# Side-chain preferences at an antibody interface with Gp45

An arginine on a helix of Gp45 is the most distinctive residue of the site considered here, placing a positive charge beside an isoleucine, a tyrosine and two acidic residues. The binder is an antibody Fv, and each step tests mutations on the working design, the best obtained so far. All structures and outcomes come from computation, not from experiment.

Target sequence: MSLIKDAVTEAGGATVVATAFGISRISIYEWIDKGRVPEKRVLPLARLTNWKFTPHQLAPALYPNPRDGLPA

Starting design: VH: QVQLVQSGAEVKKPGASVKVSCKAFGYTFTESIIHWVRQAPGQGLEWVGWIKISDGRTNYAQKFQGRVTMTRDTSISTAYMELSRLRSDDTAVYYCARDTGSPGGYDIWGQGTMVTVSS VL: DIQMTQSPSSVSASVGDRVTIACRASESGGIEVNWYQQRPGKAPQLLIYANNFLASGVPSRFSGSGSGTDFTLTINSLQPEDFATYYCQQEFYKDYTFGGGTKLEIK

In silico complex, binder last:
């Protein structure tokens, strides 16, 4: 399973992430299946993992450098 | 009051099809997912599938793939489950259940529809 | 598909007892477990979602716990109205498998 599944698990699971974002947990399951996090959710998901999963790891096309999107 | 009301009991012969309806009351139907769960007499619960009401996307348990079709008609707030090529082990009570996507689980269940398949 | 093995299949207990019901998933990783109560002749009712969150209106004597492959439902101070069958359900993308059920009989 994808890095996205591991990031969601680190953030507290699909239900916790869905609640934090105000969306359906079915959407979280779809991210995992597709292997893609929507552009606007990449930074917020990384933040929920306390940056254990970086924006670069989650969406390397959007965040091509390893430190892109990280706090200073 | 939020509730799901299902169509009445059905008796079918092997090889036939059945279509069970589930009408929603008291909430915005298009904001939900409807799950279908069945229970054979004296047996446990078995998940059949879900339909996302807003766009009609479905997800079926592998066991039912190719035999089940779930649809909805948003104009009358009604979901449907159709099961084809019935056999005697499809005899069960079929429940619809509401899932709002957050929090988890199925918070409102229909009363159940008994489907009996006998020769 | 993930299999859910629920145990025991039945249990007899007295009012006031603490009862624990177990579910084991055949695989770990990303699984969330819901728990339902079903009284005879009635539709199931949600008790616990996402392993340990209590559903609205459910008495605090019910609790859920577990992670990985091992999950439990606990009923503290069993009441007469708790006579029912209990089901766990795992959910993870496309897979919503129920356990076999535990019938709780009150002596």
């Amino acid at each position: 399973m994808s890095l996205i599944k591991d990031a969601v698990t680190e953030a507290g699971g699909a239900t916790v992430v869905a609640t934090a974002f105000g969306i359906s947990r079915i959407s979280i399951y779809e991210w995992i299946d597709k292997g893609r996090v929507p552009e606007k959710r990449v930074l917020p998901l990384a933040r929920l993992t306390n940056w254990k999963f970086t924006p670069h790891q989650l969406a390397p096309a959007l965040y091509p450098n390893p430190r892109d999107g990280l706090p200073a | 009051q939020v509730q799901l009301v299902q169509s009445g009991a059905e008796v079918k012969k092997p090889g036939a099809s059945v279509k069970v309806s589930c009408k929603a009351f008291g909430y915005t139907f298009t904001e939900s997912i409807i799950h279908w769960v069945r229970q054979a007499p004296g047996q446990g619960l078995e998940w059949v599938g879900w339909i996302k009401i807003s766009d009609g996307r479905t997800n079926y348990a592998q066991k039912f793939q190719g035999r089940v079709t779930m649809t909805r008609d948003t104009s009358i707030s009604t979901a449907y489950m159709e099961l084809s090529r019935l056999r005697s082990d499809d005899t069960a009570v079929y429940y619809c259940a509401r899932d709002t996507g957050s929090p988890g689980g199925y918070d409102i269940w229909g009363q159940g529809t008994m489907v009996t398949v006998s020769s | 598909d993930i299999q859910m093995t629920q145990s025991p299949s039945s249990v007899s207990a007295s009012v006031g007892d603490r009862v624990t019901i177990a579910c084991r998933a055949s695989e770990s990783g990303g699984i969330e477990v819901n728990w339902y109560q079903q009284r005879p002749g009635k539709a199931p009712q949600l008790l616990i979602y996402a392993n340990n969150f209590l559903a609205s209106g459910v008495p605090s004597r019910f609790s859920g716990s577990g992670s990985g492959t091992d999950f439990t439902l606990t009923i503290n101070s069993l009441q007469p109205e708790d006579f029912a069958t209990y089901y766990c359900q795992q959910e993870f993308y496309k897979d919503y498998t129920f356990g076999g059920g535990t019938k709780l009989e009150i002596k």

Numbering is sequential along each chain. Binder residues are marked VH or VL, and unmarked residues belong to Gp45. Initially, Arg25 forms salt bridges with VH Asp99 and VL Glu91, Ile26 lies against VH Ile33, and Thr15 meets VL Glu32, VL Tyr49 and VL Ala50.

Step 1. VH R57Q is combined with VL S28T/F53Y. VH Arg57 forms a salt bridge with Glu30, VL Ser28 grazes Lys5, and VL Phe53 has no stable contact. The predicted consequence for complex formation is negligible, and the working design stands. VH Gln57 hydrogen-bonds to Glu30, perhaps compensating for the lost bridge, while the VL contacts are unchanged.

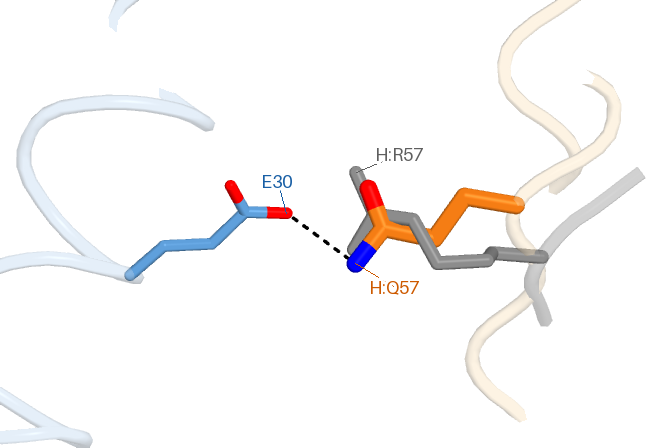
VH R57Q beside Glu30, with the old side chain gray, the new one orange and the target blue. Throughout, dashed lines are the polar contacts of just the one model drawn; only those that persist from model to model count as bonds in the text.

Step 2. VL E91D shortens a CDR-L3 acid that pairs with Arg25 and hydrogen-bonds to Tyr29. Taken alone, the variant is predicted to bind more tightly, and it becomes the working design. VL Asp91 keeps both interactions and adds a backbone hydrogen bond to Tyr29. VL Phe92 exchanges Lys5 for Tyr29, and VL Tyr93 reaches Glu30. The shorter side chain probably draws the loop toward the helix.

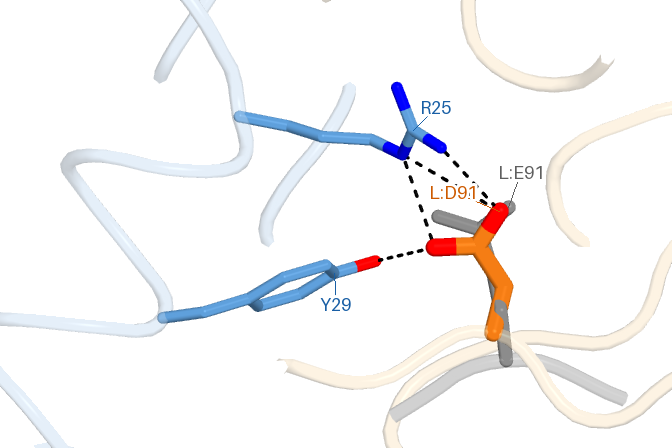
VL E91D with Arg25 and Tyr29.

Step 3. VL Y93D replaces a CDR-L3 ring lying across Ile26, Tyr29, Glu30 and Asp33. Relative to the working design, the variant is expected to bind worse and is dropped. VL Asp93 loses that packing and sits near Asp33, where like charges presumably repel.

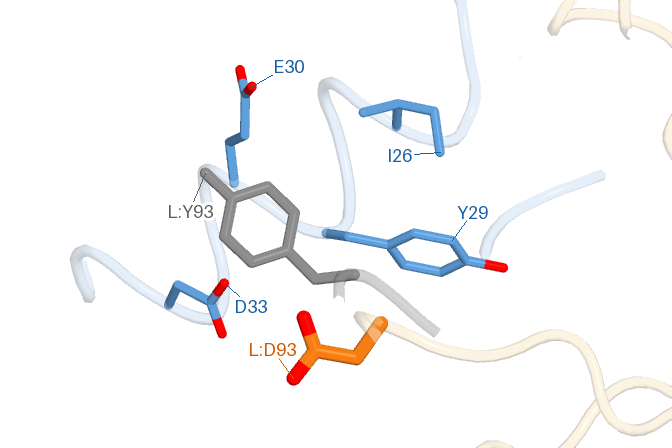
VL Y93D with Ile26, Tyr29, Glu30 and Asp33.

Step 4. VH K52R accompanies VL F92D/Y93W. VH Lys52 has no lasting contact, VL Phe92 rests on Tyr29 and Ile32, and VL Tyr93 covers the helix from Ile26 to Asp33. Under this variant, the modelled interaction is disfavoured, so nothing is kept. The pose shifts: VH Arg52 pairs with Glu30, VH Arg57 switches to Asp33, VL Asp92 pairs with Lys5, and VL Trp93 contacts only Tyr29. The new salt bridges apparently cannot repay the lost packing, although no mutation is isolated.

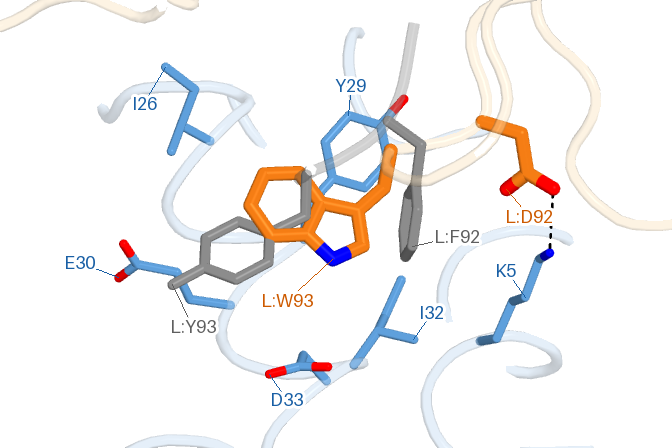
VL F92D/Y93W with Lys5, Ile26, Tyr29, Glu30, Ile32 and Asp33.

Step 5. VH D99Q neutralises the CDR-H3 partner of Arg25. Should it be made, recognition is predicted to deteriorate sharply, so the aspartate stays. The variant cannot be placed reliably on the target, which suggests that this salt bridge anchors the complex.

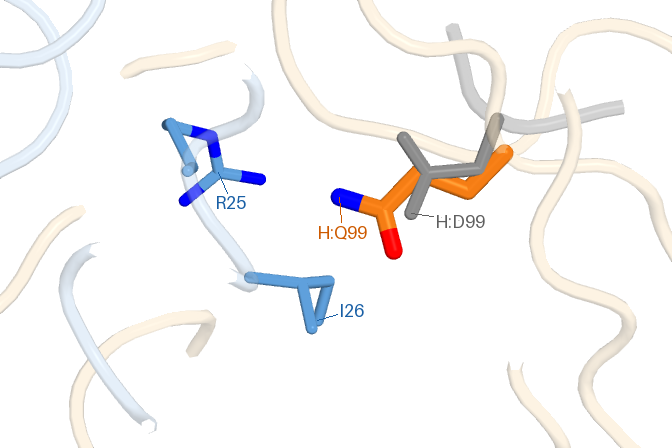
VH D99Q with Arg25 and Ile26.

Step 6. VH G101Q/S102G is joined by VL G29S. VH Gly101 hydrogen-bonds to Arg25 backbone to backbone, VH Ser102 bonds to Thr19, and VL Gly29 bonds through its backbone to Lys5. If these mutations are applied, computed binding falls steeply, and they are discarded. VL Ser29 keeps its bond, but both VH residues lose theirs and merely brush the target. Disruption of CDR-H3 is a plausible cause, though the contributions cannot be separated.

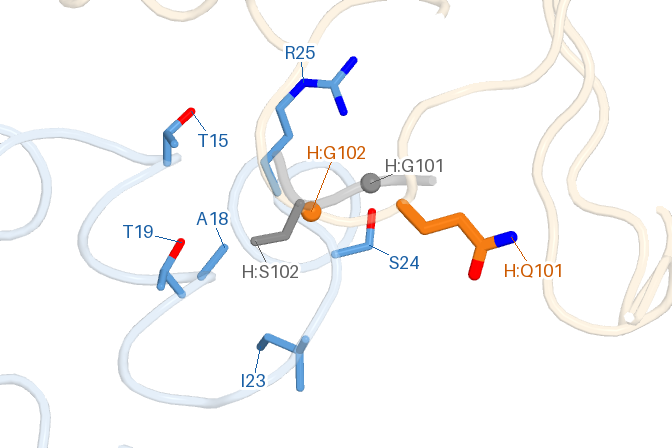
VH G101Q/S102G with Thr15, Ala18, Thr19, Ile23, Ser24 and Arg25.

Step 7. VL G30Q adds a side chain where CDR-L1 only skims Lys5. The predicted effect on complex formation is essentially nil, and the glycine remains. VL Gln30 settles against Lys5 while VL Phe92 leaves Ile32, so gain and loss may cancel.

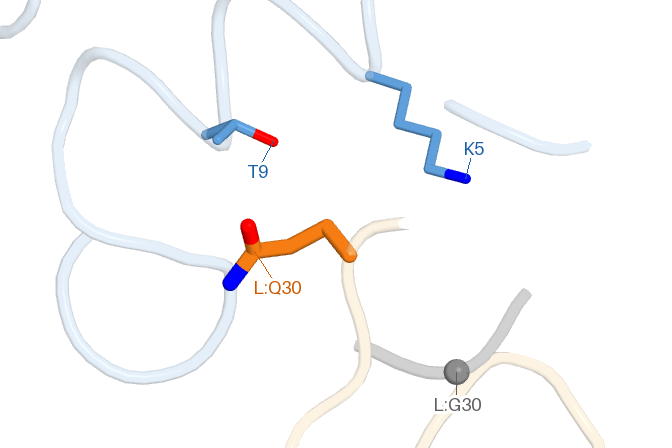
VL G30Q with Lys5 and Thr9, the old binder superposed on the new pose.

Step 8. VH G101E changes only the glycine that bonds to the Arg25 backbone. On its own, the mutation is expected to loosen binding and is rejected. VH Glu101 loses the bond and scarcely reaches Ser24. VL Phe92 slips from Tyr29 and Ile32 to Lys5, although VL Lys94 gains a salt bridge with Asp33. Since glutamine also lost the backbone bond, a side chain here probably prevents the main chains from meeting.

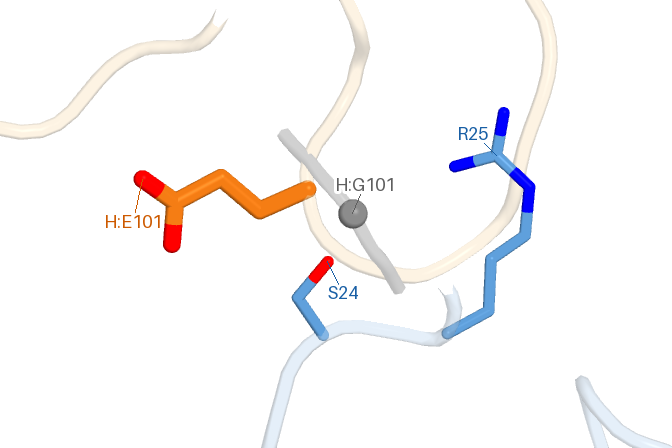
VH G101E with Ser24 and Arg25.

Step 9. VL G29I puts a branched side chain on the CDR-L1 residue whose backbone bonds to Lys5. Compared with the working design, predicted binding is far worse, and the mutation is set aside. No dependable pose emerges, so contacts cannot explain the result. Serine preserved the bond in step 6, hinting that the loop cannot accommodate the greater bulk of isoleucine.

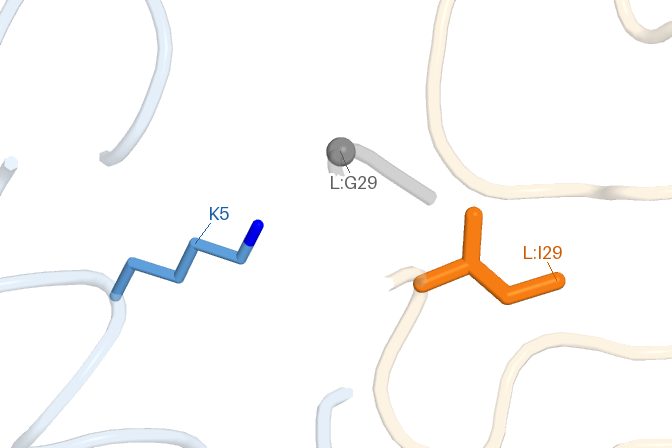
VL G29I with Lys5, the variant superposed on the earlier design's pose.

Step 10. VL Y93R substitutes a cation for the ring covering Ile26, Tyr29, Glu30 and Asp33. With this variant, interaction is predicted to be disfavoured, and the working design is retained. VL Arg93 forms a salt bridge with Asp33 and touches Ile32, but gives up Ile26, Tyr29 and Glu30. Complementary charge seems a poor substitute for that packing, perhaps because charged groups are costly to desolvate.

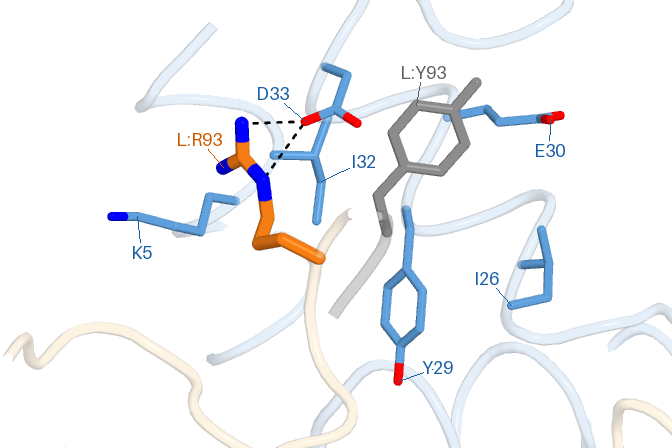
VL Y93R with Lys5, Ile26, Tyr29, Glu30, Ile32 and Asp33.

Step 11. VH I33W and VL S28W/A50K enlarge residues that respectively contact Ile26, graze Lys5 and rest on Thr15. Should they be made, modelled recognition deteriorates, so none is adopted. VH Trp33 additionally reaches Ser24 and the other two keep their contacts, but VL Glu32 loses its bond to the Ala14 backbone and its packing against Thr15, while VL Phe92 leaves Tyr29. The combined bulk may displace these neighbours.

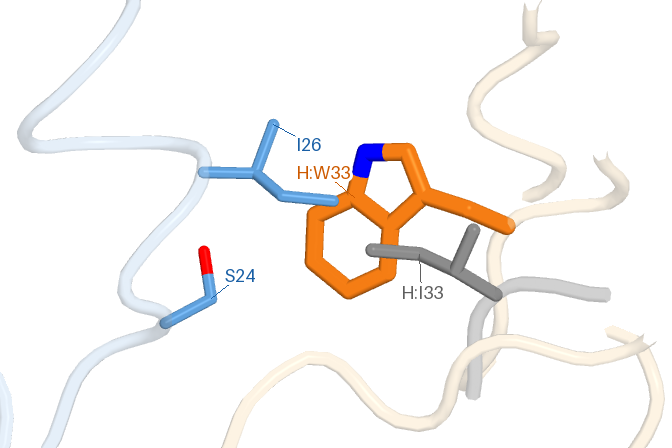
VH I33W with Ser24 and Ile26.

Step 12. VL Y93M exchanges the ring on Ile26, Tyr29, Glu30 and Asp33 for a flexible, nonpolar chain. If it is applied, predicted binding goes up, and the mutation is carried forward. VL Met93 lies against Tyr29, Ile32 and Asp33, and VL Phe92 regains Lys5. Methionine probably fits because it reaches Ile32 without abandoning Tyr29 or introducing a charge.

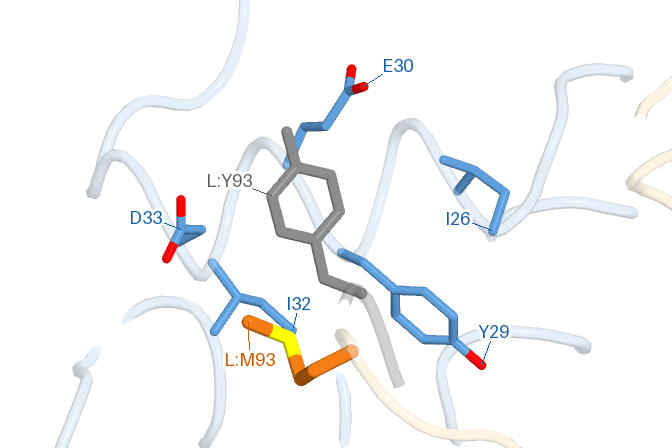
VL Y93M with Ile26, Tyr29, Glu30, Ile32 and Asp33.

Step 13. VL Y96A truncates a CDR-L3 ring in marginal contact with Arg25, Ile26 and Tyr29. The computed consequence for complex formation is a loss, and the tyrosine stays. VL Ala96 has no persistent contact. Although VH Lys52 pairs with Glu30, VH Trp50 leaves Ile26 and VH Ser102 leaves Ala18 and Thr19. The ring may therefore buttress the VH loops.

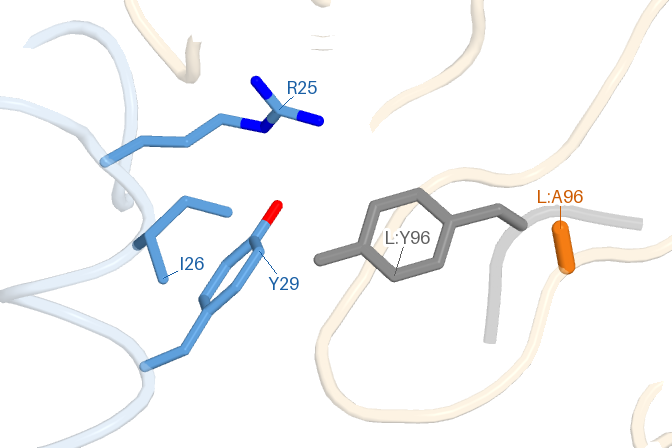
VL Y96A with Arg25, Ile26 and Tyr29.

Step 14. VL F92K replaces the ring lying against Lys5, Tyr29 and Ile32. By itself, the variant is expected to bind less tightly and is not kept. VL Lys92 only grazes Tyr29, and VL Met93 loses Ile32 and Asp33. This patch appears to prefer a hydrophobic partner, and the nearby Lys5 may repel a second cation.

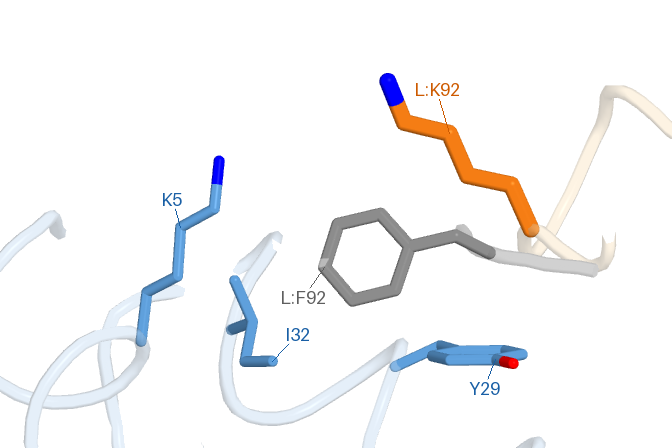
VL F92K with Lys5, Tyr29 and Ile32.

Step 15. VH P103T is tested with VL F92D/M93Y. VH Pro103 brushes Arg25, while VL Phe92 and VL Met93 together cover Lys5, Tyr29, Ile32 and Asp33. Relative to the working design, which stands, modelled binding is much worse. VH Thr103 and VL Asp92 make only glancing contacts, VL Tyr93 hydrogen-bonds to Asp33 but misses Ile32, and VH Ser102 loses Thr19. Removing the phenylalanine and reversing step 12 probably both contribute.

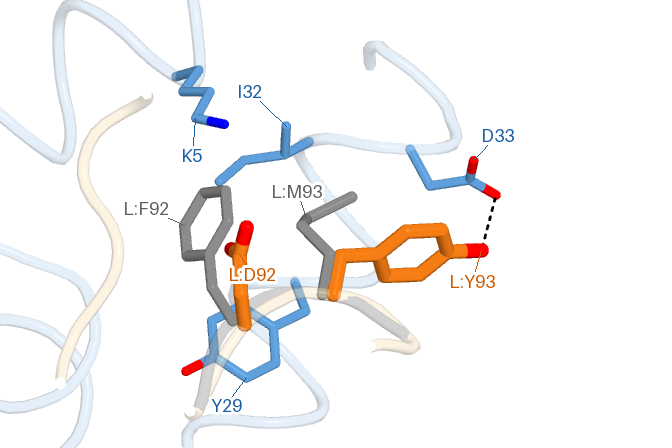
VL F92D/M93Y with Lys5, Tyr29, Ile32 and Asp33.

Step 16. VH E31K reverses a CDR-H1 charge that has no stable target contact. Under this variant, interaction is predicted to be essentially unaffected, and the working design is unchanged. VH Lys31 likewise finds no partner, so the position probably lies too far away to matter.

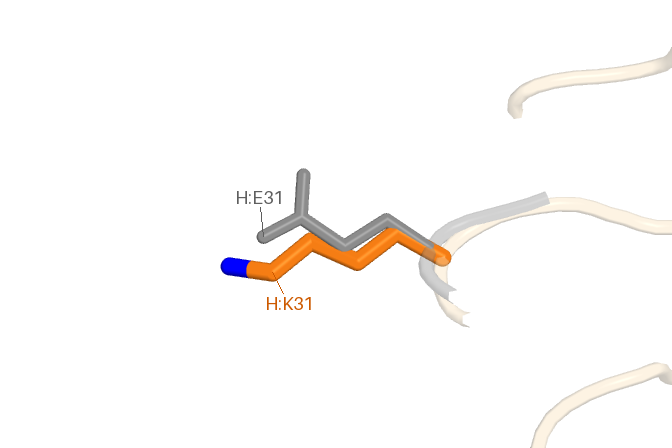
VH E31K, with no target residue near enough to draw.

Step 17. VH W50Y/K52I/P103R alters CDR-H2 and CDR-H3. VH Trp50 rests on Ile26, VH Lys52 skims Ser27 and Glu30, and VH Pro103 grazes Arg25. If the set is applied, computed binding rises, and it joins the working design. VH Tyr50 retains Ile26, VH Ile52 touches it lightly, and VH Arg103 makes a backbone hydrogen bond with Thr15. VH Gly101 and VL Gly29 gain backbone bonds to Arg25 and Lys5 respectively, while VH Ser102 loses Thr19. Better backbone bonding may explain the gain, but no single mutation can be credited.

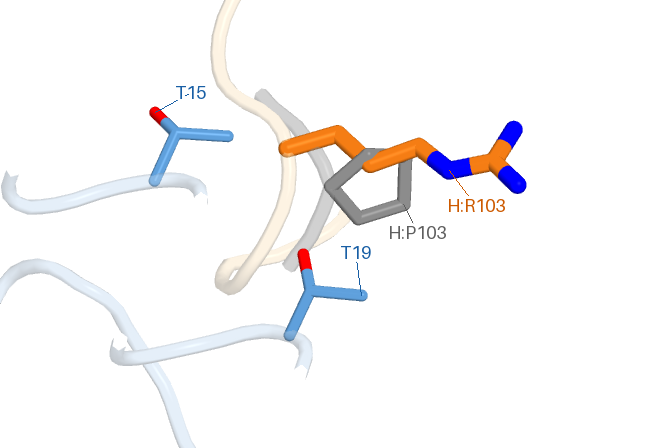
VH P103R with Thr15 and Thr19.

The best design overall carries VH W50Y/K52I/P103R and VL E91D/Y93M. It is predicted to bind far better than the starting design, with a confidently modelled interface.

Final design: VH: QVQLVQSGAEVKKPGASVKVSCKAFGYTFTESIIHWVRQAPGQGLEWVGYIIISDGRTNYAQKFQGRVTMTRDTSISTAYMELSRLRSDDTAVYYCARDTGSRGGYDIWGQGTMVTVSS VL: DIQMTQSPSSVSASVGDRVTIACRASESGGIEVNWYQQRPGKAPQLLIYANNFLASGVPSRFSGSGSGTDFTLTINSLQPEDFATYYCQQDFMKDYTFGGGTKLEIK

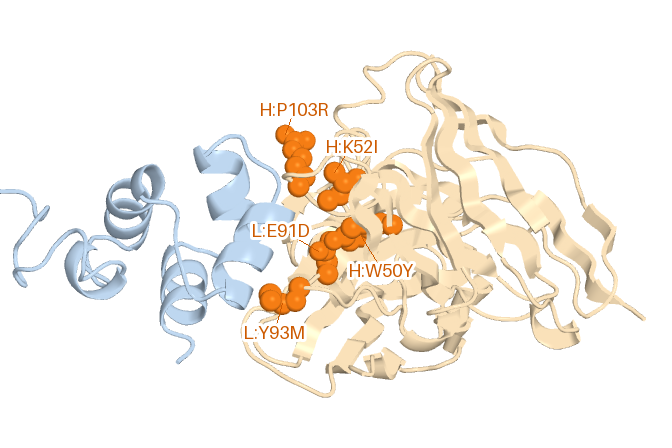
The whole final complex, with Gp45 pale blue, the binder pale orange and side chains that differ from the start as orange spheres.

The predictions favour a binder that holds Arg25 between aspartates at VH 99 and VL 91, with glycine at VH 101 meeting its backbone. Over Tyr29 and Ile32 they favour uncharged, hydrophobic packing from phenylalanine at VL 92 and methionine at VL 93. Ile26 is covered by VH Ile33 and an aromatic residue at VH 50, apparently supported by VL Tyr96, while VL Glu32 and VH Arg103 hydrogen-bond to Thr15.

The same predictions argue against neutralising VH Asp99, placing large side chains at VH 101 or VL 29, truncating VL Tyr96, or enlarging several residues around Ile26 and Thr15 at once. They also disfavour charge at VL 92 and VL 93, even where a new salt bridge can form.